The target was a DUF3240 family protein from Azohydromonas.

Target sequence: MATTVCLTLLVPTPVQQRVIDFLLAQDAAQVEFSMHAVAARGPLVRMQLDEERVLGFAARTEVKLLLPQPVCEALLPPLRALLAGCDGGFWITPVQRFEAFDATAAAAAGAA

Starting minibinder: SGWKTATLTVDLYIRDDDPDRAYSRALREMRRIRRALKRAARDYDVYIVGLLQLEGVDDRNTYHYRLTFYIPYRRR

Backbone model:
């Protein structure tokens, strides 16, 4: 069983549908993801709206993926191509332990 | 880790007057090829990551889609 990692993408919110479409085209059994809106500040983001400049934060979307490490490594080249020119970035964190609450869901993911 | 990655590129040429239908047809082909690759690789643990890119459209509405598959694999 390959090691599980969490891949986190920070992307401009208008680009999120492009990422969603890419992820939905993958084998659903090997790609689990969630997303949420964040207020972001730092060298990875450019404030583009007057509201953002007043508040000091840019509105962005974080996408979190739980992946086998080989899948994570294989996703990076197409993600770099898909997101070329966008501000933001990604980071990878180890997952010490992952278990599904429903054993049926775990069996289905392993079968795919 | 014991994992290696193979890369496969497939070029699709789809003639269709409806660009949304051309895209749906390309996506269907990507899924079909992914299933065939999994079937062919039964002696390996395998993952398949796919990327579908539109490379161009000619003046007769032929859509050139490029499929790139990244295939981590390991002998079982």
């Amino acid at each position: 069983m390959a090691t599980t990692v969490c891949l986190t993408l920070l992307v401009p919110t208008p680009v999120q549908q492009r990422v969603i479409d890419f992820l939905l085209a993958q084998d659903a059994a090997q790609v689990e993801f969630s997303m949420h809106a964040v207020a972001a500040r730092g060298p990875l983001v450019r404030m583009q709206l007057d509201e953002e400049r007043v508040l000091g934060f840019a509105a962005r979307t974080e996408v979190k993926l739980l992946l086998p490490q080989p899948v994570c490594e294989a996703l990076l080249p197409p993600l770099r191509a898909l997101l070329a020119g966008c501000d933001g970035g990604f980071w990878i964190t180890p997952v010490q332990r992952f278990e599904a609450f429903d054993a049926t869901a775990a069996a289905a993911a392993g079968a795919a | 880790s014991g994992w290696k990655t193979a890369t496969l590129t497939v070029d699709l040429y789809i003639r269709d007057d409806d660009p949304d239908r051309a895209y749906s047809r390309a996506l269907r082909e990507m899924r079909r090829i992914r299933r065939a690759l999994k079937r062919a690789a039964r002696d390996y643990d395998v993952y398949i990551v796919g990327l579908l890119q539109l490379e161009g459209v000619d003046d007769r509405n032929t859509y050139h889609y490029r499929l790139t598959f990244y295939i981590p694999y390991r002998r079982r």

Nothing here was measured in a lab: all structures and effects on binding were computational predictions.

The first mutant combined I48H and R74W. The binder's Ile48, on its second strand, made a backbone hydrogen bond to target Gln30, while Arg74, on its third, grazed target Met1. With both swaps made, predicted binding was far poorer than for the starting design, which remained the incumbent. The mutant could not be placed reliably on the target, so there were no new contacts to show which swap was responsible.

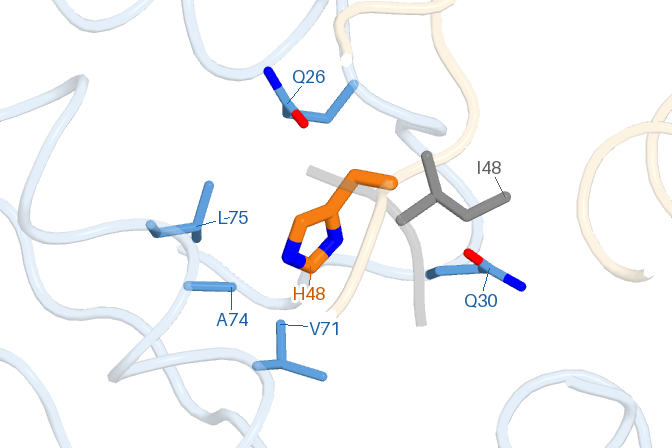
I48H near target Gln26, Gln30 and Val71, with the old side chain in gray, the new one in orange and target residues in blue. Dashes in these pictures mark polar contacts in a single prediction; the text follows the consensus of the predictions, so the two can differ.

K38W replaced a lysine on the binder's helix that formed a salt bridge with Asp27, in a target loop. Predicted binding went down. No dependable model of the complex emerged, but tryptophan cannot supply the positive charge that complements an aspartate, so losing the salt bridge was a plausible cause.

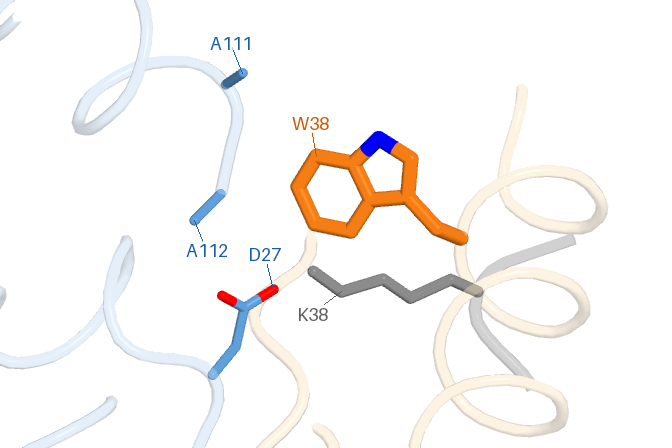
K38W with target Asp27, Ala111 and Ala112.

One helical turn away, R34S shortened an arginine that hydrogen-bonded to the backbone of target Ala25 and rested against Asp27. The swap looked likely to leave the binder about as potent at binding as the incumbent, and it was not kept. Ser34 made no lasting contact, but the binder's Arg31 gained a hydrogen bond to the backbone of target Leu24, which may have offset the loss.

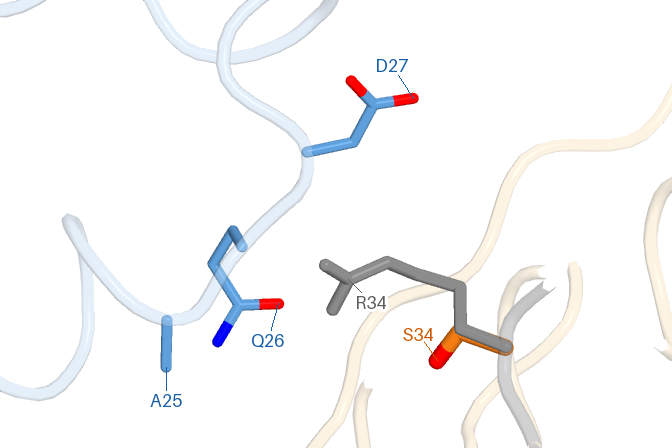
R34S beside target Ala25, Gln26 and Asp27.

M30I changed another helix residue, a methionine that sat against target Ala25. With this swap, binding was expected to be far poorer. The binder had no convincing position on the target. Isoleucine branches close to the backbone and is shorter than methionine, so it may have fitted badly where a flexible chain had been accommodated.

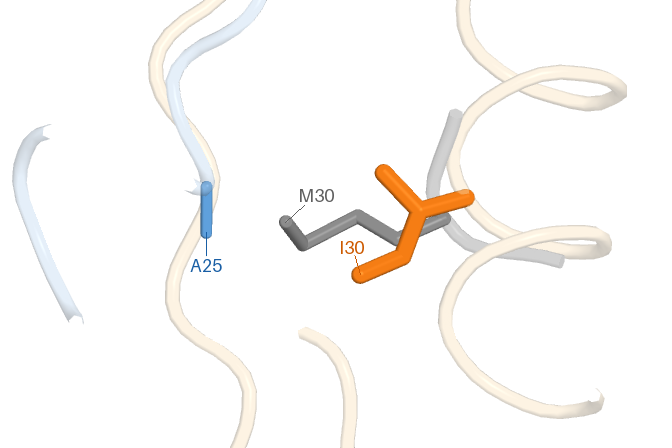
M30I next to target Ala25.

Y47L removed an aromatic ring from the binder's second strand, where Tyr47 nestled among target Gln30, Pro68, Pro70 and Val71. Computed binding fell sharply, and no trustworthy arrangement of the pair was found. Flat aromatic rings often stack well against prolines, and leucine, although hydrophobic, probably could not cover the same surface.

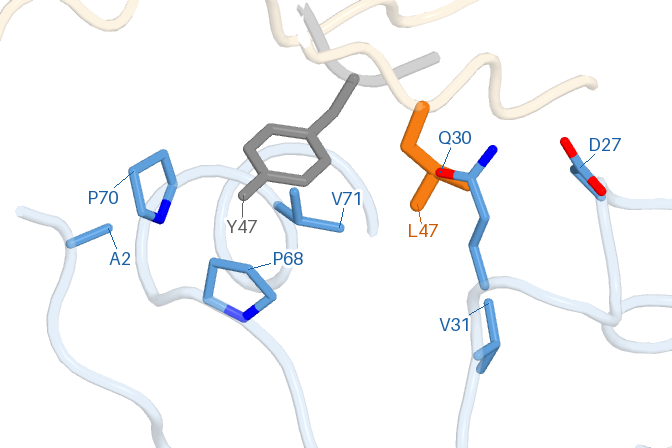
Y47L among target Gln30, Pro68, Pro70 and Val71.

R34P and V49A came together. The binder's Arg34 touched target Ala25 and Asp27, while its Val49 lay against Ala74 and Leu75 on a target helix. The pair was predicted to render the binder much less potent at binding. The new contacts could not be established. Proline could have disrupted the binder's helix, and alanine could have left a hydrophobic gap, but their effects were not separable.

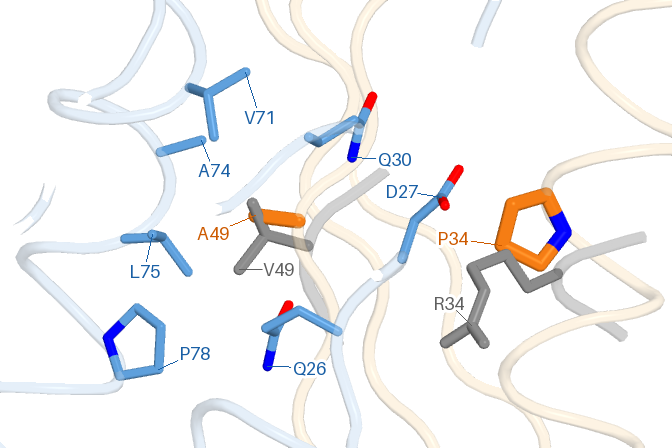
V49A and R34P with target Gln26, Asp27, Ala74 and Leu75.

R34K kept the positive charge of the arginine that bonded to target Ala25's backbone and leaned on Asp27. Modelled binding went down, even though Lys34 formed a salt bridge with target Asp27. Since serine had been tolerated here, losing arginine's contacts did not readily explain the result. An extra charge pair was evidently no guarantee of improvement.

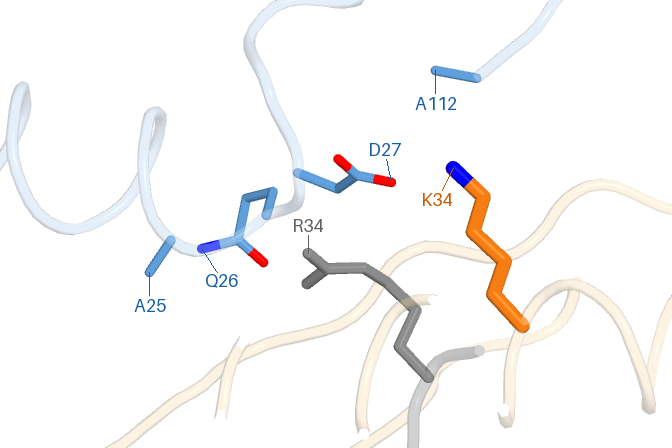
R34K beside target Ala25, Gln26 and Asp27.

T5M altered the binder's first strand, where Thr5 had no consistent contact with the target. The swap was predicted to make the binder bind more strongly, and this mutant became the incumbent. Met5 reached target Ala74, and the binder's Tyr70 also settled against that alanine. The longer, nonpolar side chain probably extended the hydrophobic patch facing the target helix.

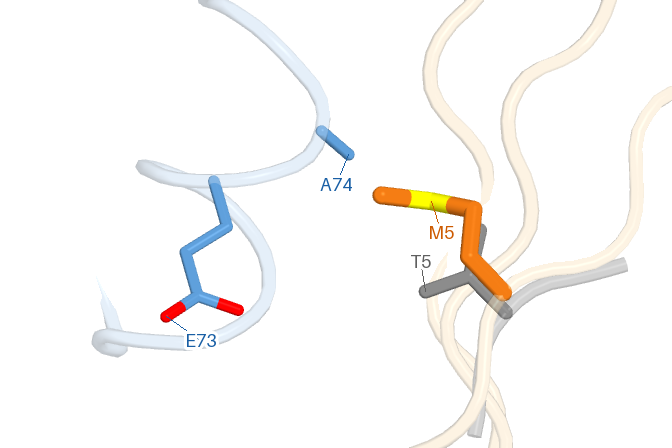
T5M with target Glu73 and Ala74.

With Met5 carried forward, the next mutant combined L51E and P72T. The binder's Leu51 touched target Phe22 and Pro78, and its Pro72 touched target Pro70 and Ala74. With both swaps made, binding was likely to be far poorer. No reliable bound structure resulted. Each swap put a polar group into a nonpolar contact, and burying glutamate's charge would be especially costly, though neither could be blamed individually.

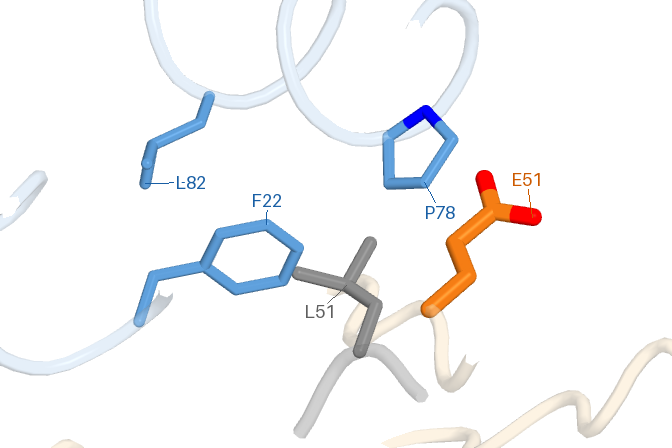
L51E facing target Phe22, Pro78 and Leu82.

L51I moved the branch point of the side chain lying against target Phe22 and Pro78. Predicted binding dropped. Ile51 held on to Pro78 but lost Phe22, and the binder shifted. Its Met30 moved from target Ala25 to Asp27, its Tyr47 traded target Gln30 for Ala2, and its Val49 picked up target Val71, while its Arg34 lost the hydrogen bond to target Ala25. Shape and reach seemed to matter at position 51, beyond hydrophobicity alone.

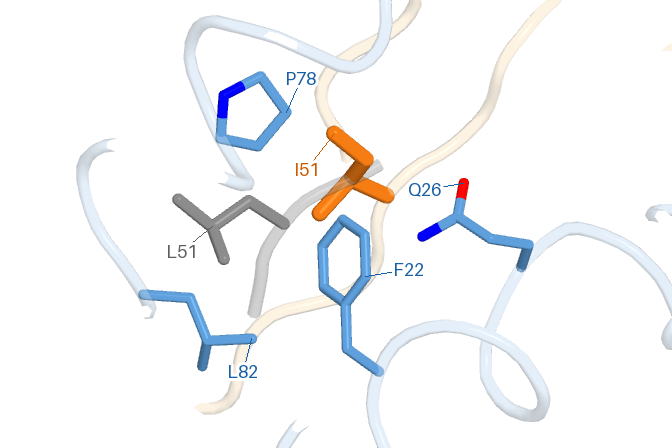
L51I with target Phe22, Gln26, Pro78 and Leu82.

Another mutant paired I48M with L51I. In the incumbent, Ile48 only brushed target Gln26 and Gln30, while Leu51 met target Phe22 and Pro78. Together, the swaps were expected to leave the binder far less potent at binding, and its placement was uncertain. The loss exceeded that from L51I alone, suggesting that methionine did further harm in this combination, perhaps because the strand preferred a residue branched near the backbone at position 48.

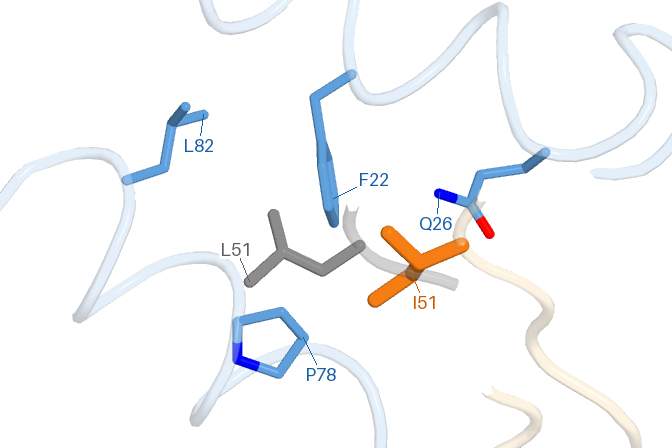
The L51I swap of this pair, near target Phe22, Pro78 and Leu82.

Y47E and L51F both changed the binder's second strand. Tyr47 covered target Gln30, Pro68, Pro70 and Val71, and Leu51 adjoined target Phe22 and Pro78. Computed binding went down steeply, leaving no credible complex to inspect. The earlier Y47L result made the loss of tyrosine a reasonable suspect, but this pair could not reveal what phenylalanine did by itself.

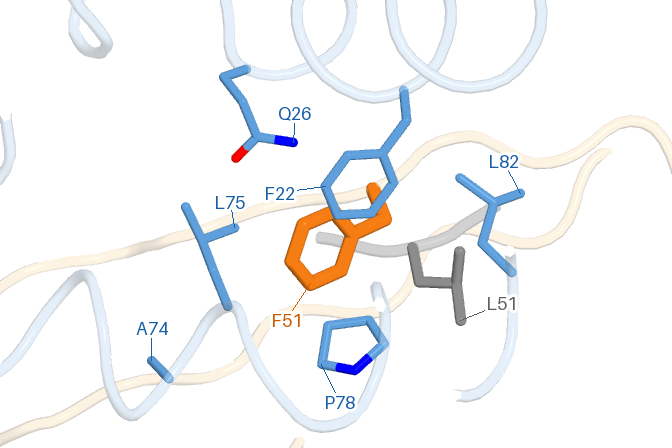
L51F amid target Phe22, Leu75, Pro78 and Leu82.

Next came R34M with I48V. The binder's Arg34 still bonded to target Ala25's backbone and touched Asp27, while its Ile48 skimmed target Gln26 and Gln30. With these swaps, binding was predicted to be better, and both joined Met5 in the new incumbent. Met34 only grazed target Gln26 and Asp27, while Val48 made a backbone hydrogen bond to target Gln30.

Elsewhere, binder Leu27 met target Ala25 and binder Arg31 bonded to the backbone of target Leu24, although binder Tyr47 lost touch with target Gln30. The gain may have come from a small resettling of helix and strand, with neither swap earning the credit alone.

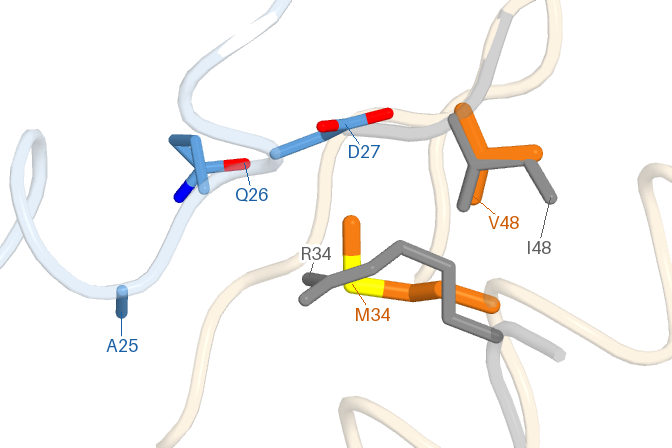
R34M and I48V with target Ala25, Gln26 and Asp27.

E55L replaced a glutamate farther along the binder's second strand that had no persistent target contact. Predicted binding stayed put, and so did the incumbent. Leu55 did not engage the target either, so the added hydrophobic surface presumably had nothing to bury itself against.

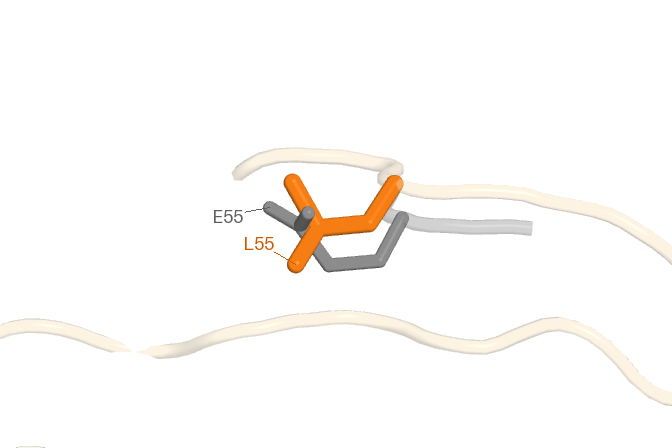
E55L, with no target residue close enough to be drawn.

R74L changed the binder arginine that lightly touched target Met1. The swap looked likely to leave binding about as strong as the incumbent's, and it was not carried forward. Leu74 found no stable partner on the target, suggesting that the original glancing contact had contributed little.

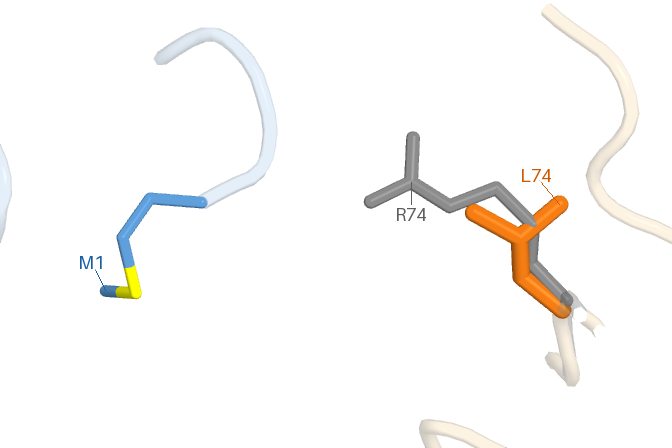
R74L near target Met1.

L51F was then tried alone, replacing a leucine that by now touched target Phe22, Pro78 and Leu82. With this swap, binding was expected to be better, and the mutant became the incumbent. Phe51 kept target Phe22 and Pro78 and met Ala81 in place of Leu82. The binder's Tyr47 regained target Gln30, while its Val48 lost the hydrogen bond to that residue.

The broad ring probably filled the nonpolar space between the target's helices more fully. This also pointed to Y47E as the likely problem in the earlier pairing, although the binder had since changed at positions 34 and 48.

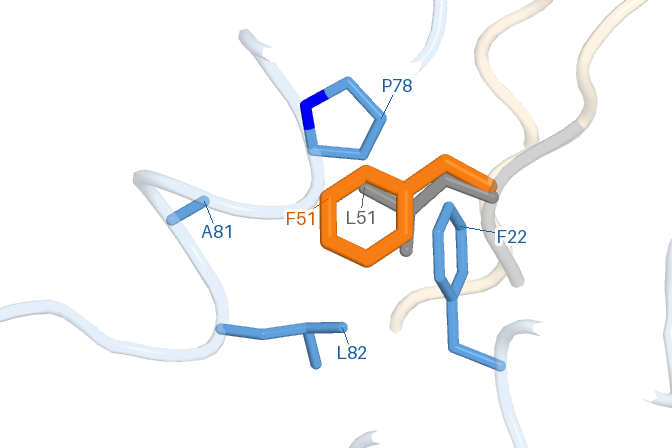
L51F with target Phe22, Pro78, Ala81 and Leu82.

M5W enlarged the binder methionine that rested on target Ala74. Modelled binding went down. Yet Trp5 touched target Glu73, Ala74 and Pro77, and binder Val48 recovered its backbone hydrogen bond to target Gln30. These contacts did not explain the loss, though the rigid, bulky ring may have been harder to accommodate than methionine.

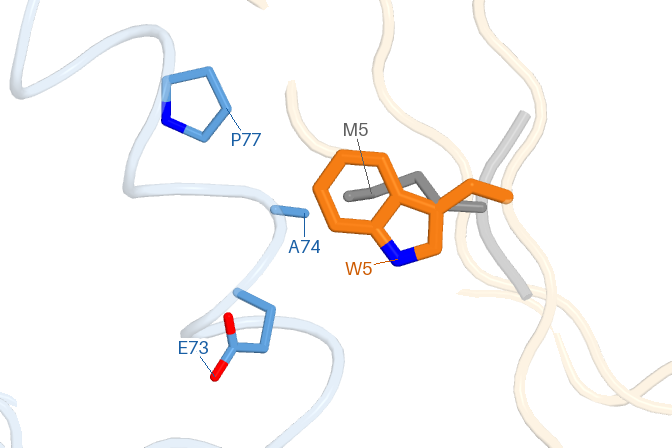
M5W against target Glu73, Ala74 and Pro77.

T62V exchanged a hydroxyl for a methyl group on the binder's third strand, where Thr62 made no regular contact with the target. The swap was predicted to leave the binder about equally potent at binding, and the incumbent stood. Val62 also stayed clear of the target, which probably explained the lack of effect.

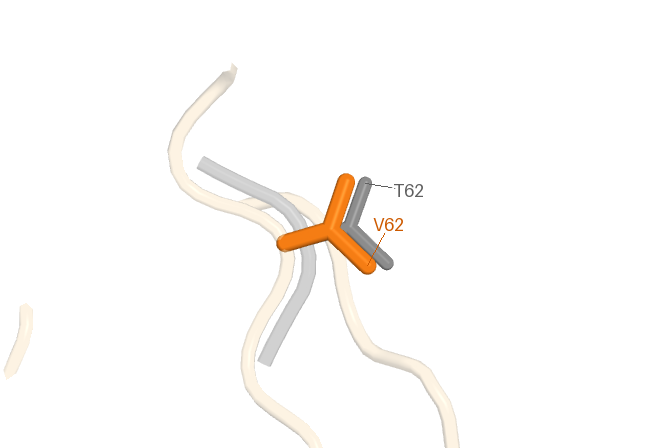
T62V, with no target residue near enough to appear.

The best design overall carried T5M, R34M, I48V and L51F. Its predicted binding was far better than the starting design's, and its interface was modelled with confidence.

Final sequence: SGWKMATLTVDLYIRDDDPDRAYSRALREMRRIMRALKRAARDYDVYVVGFLQLEGVDDRNTYHYRLTFYIPYRRR

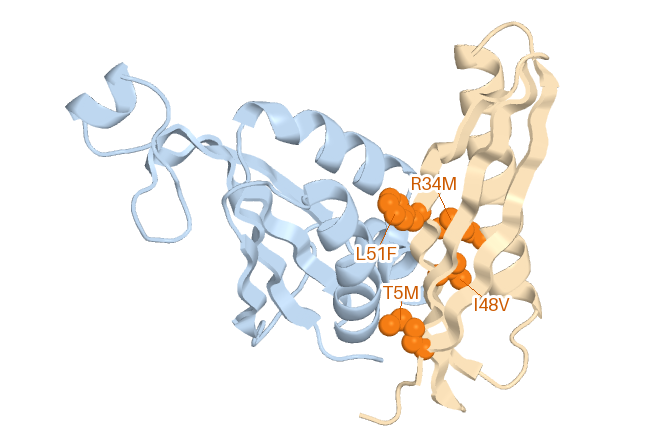
The whole final complex, with the target in pale blue, the binder in pale orange and side chains that differ from the start as orange spheres.

For this target, the predictions favored a largely hydrophobic sheet face with well-fitted side chains. They preferred tyrosine at binder position 47, against target Gln30, Pro68, Pro70 and Val71, and phenylalanine at 51, against target Phe22, Pro78 and Ala81. A flexible methionine at binder position 5 and valine at 49 covered target Ala74, with the valine also reaching Leu75. The rings of binder Trp3, Tyr70 and Pro72 completed the packing around target Pro70, Ala74, Pro77 and Pro78, although neither they nor Val49 were tested individually.

On the polar side, the predictions favored keeping the positive charge of binder Lys38 opposite target Asp27, alongside a backbone hydrogen bond from binder Gly50 to target Gln26. They also supported retaining the binder's Met30 and adopting Met34 and Val48 together. The swaps to avoid were those that removed the ring at binder position 47, put isoleucine at 30 or 51, placed tryptophan at 5 or 38, or put lysine at 34. Charged residues in the hydrophobic patch also fared poorly, though only in paired swaps, and nonpolar additions away from the interface brought no predicted benefit.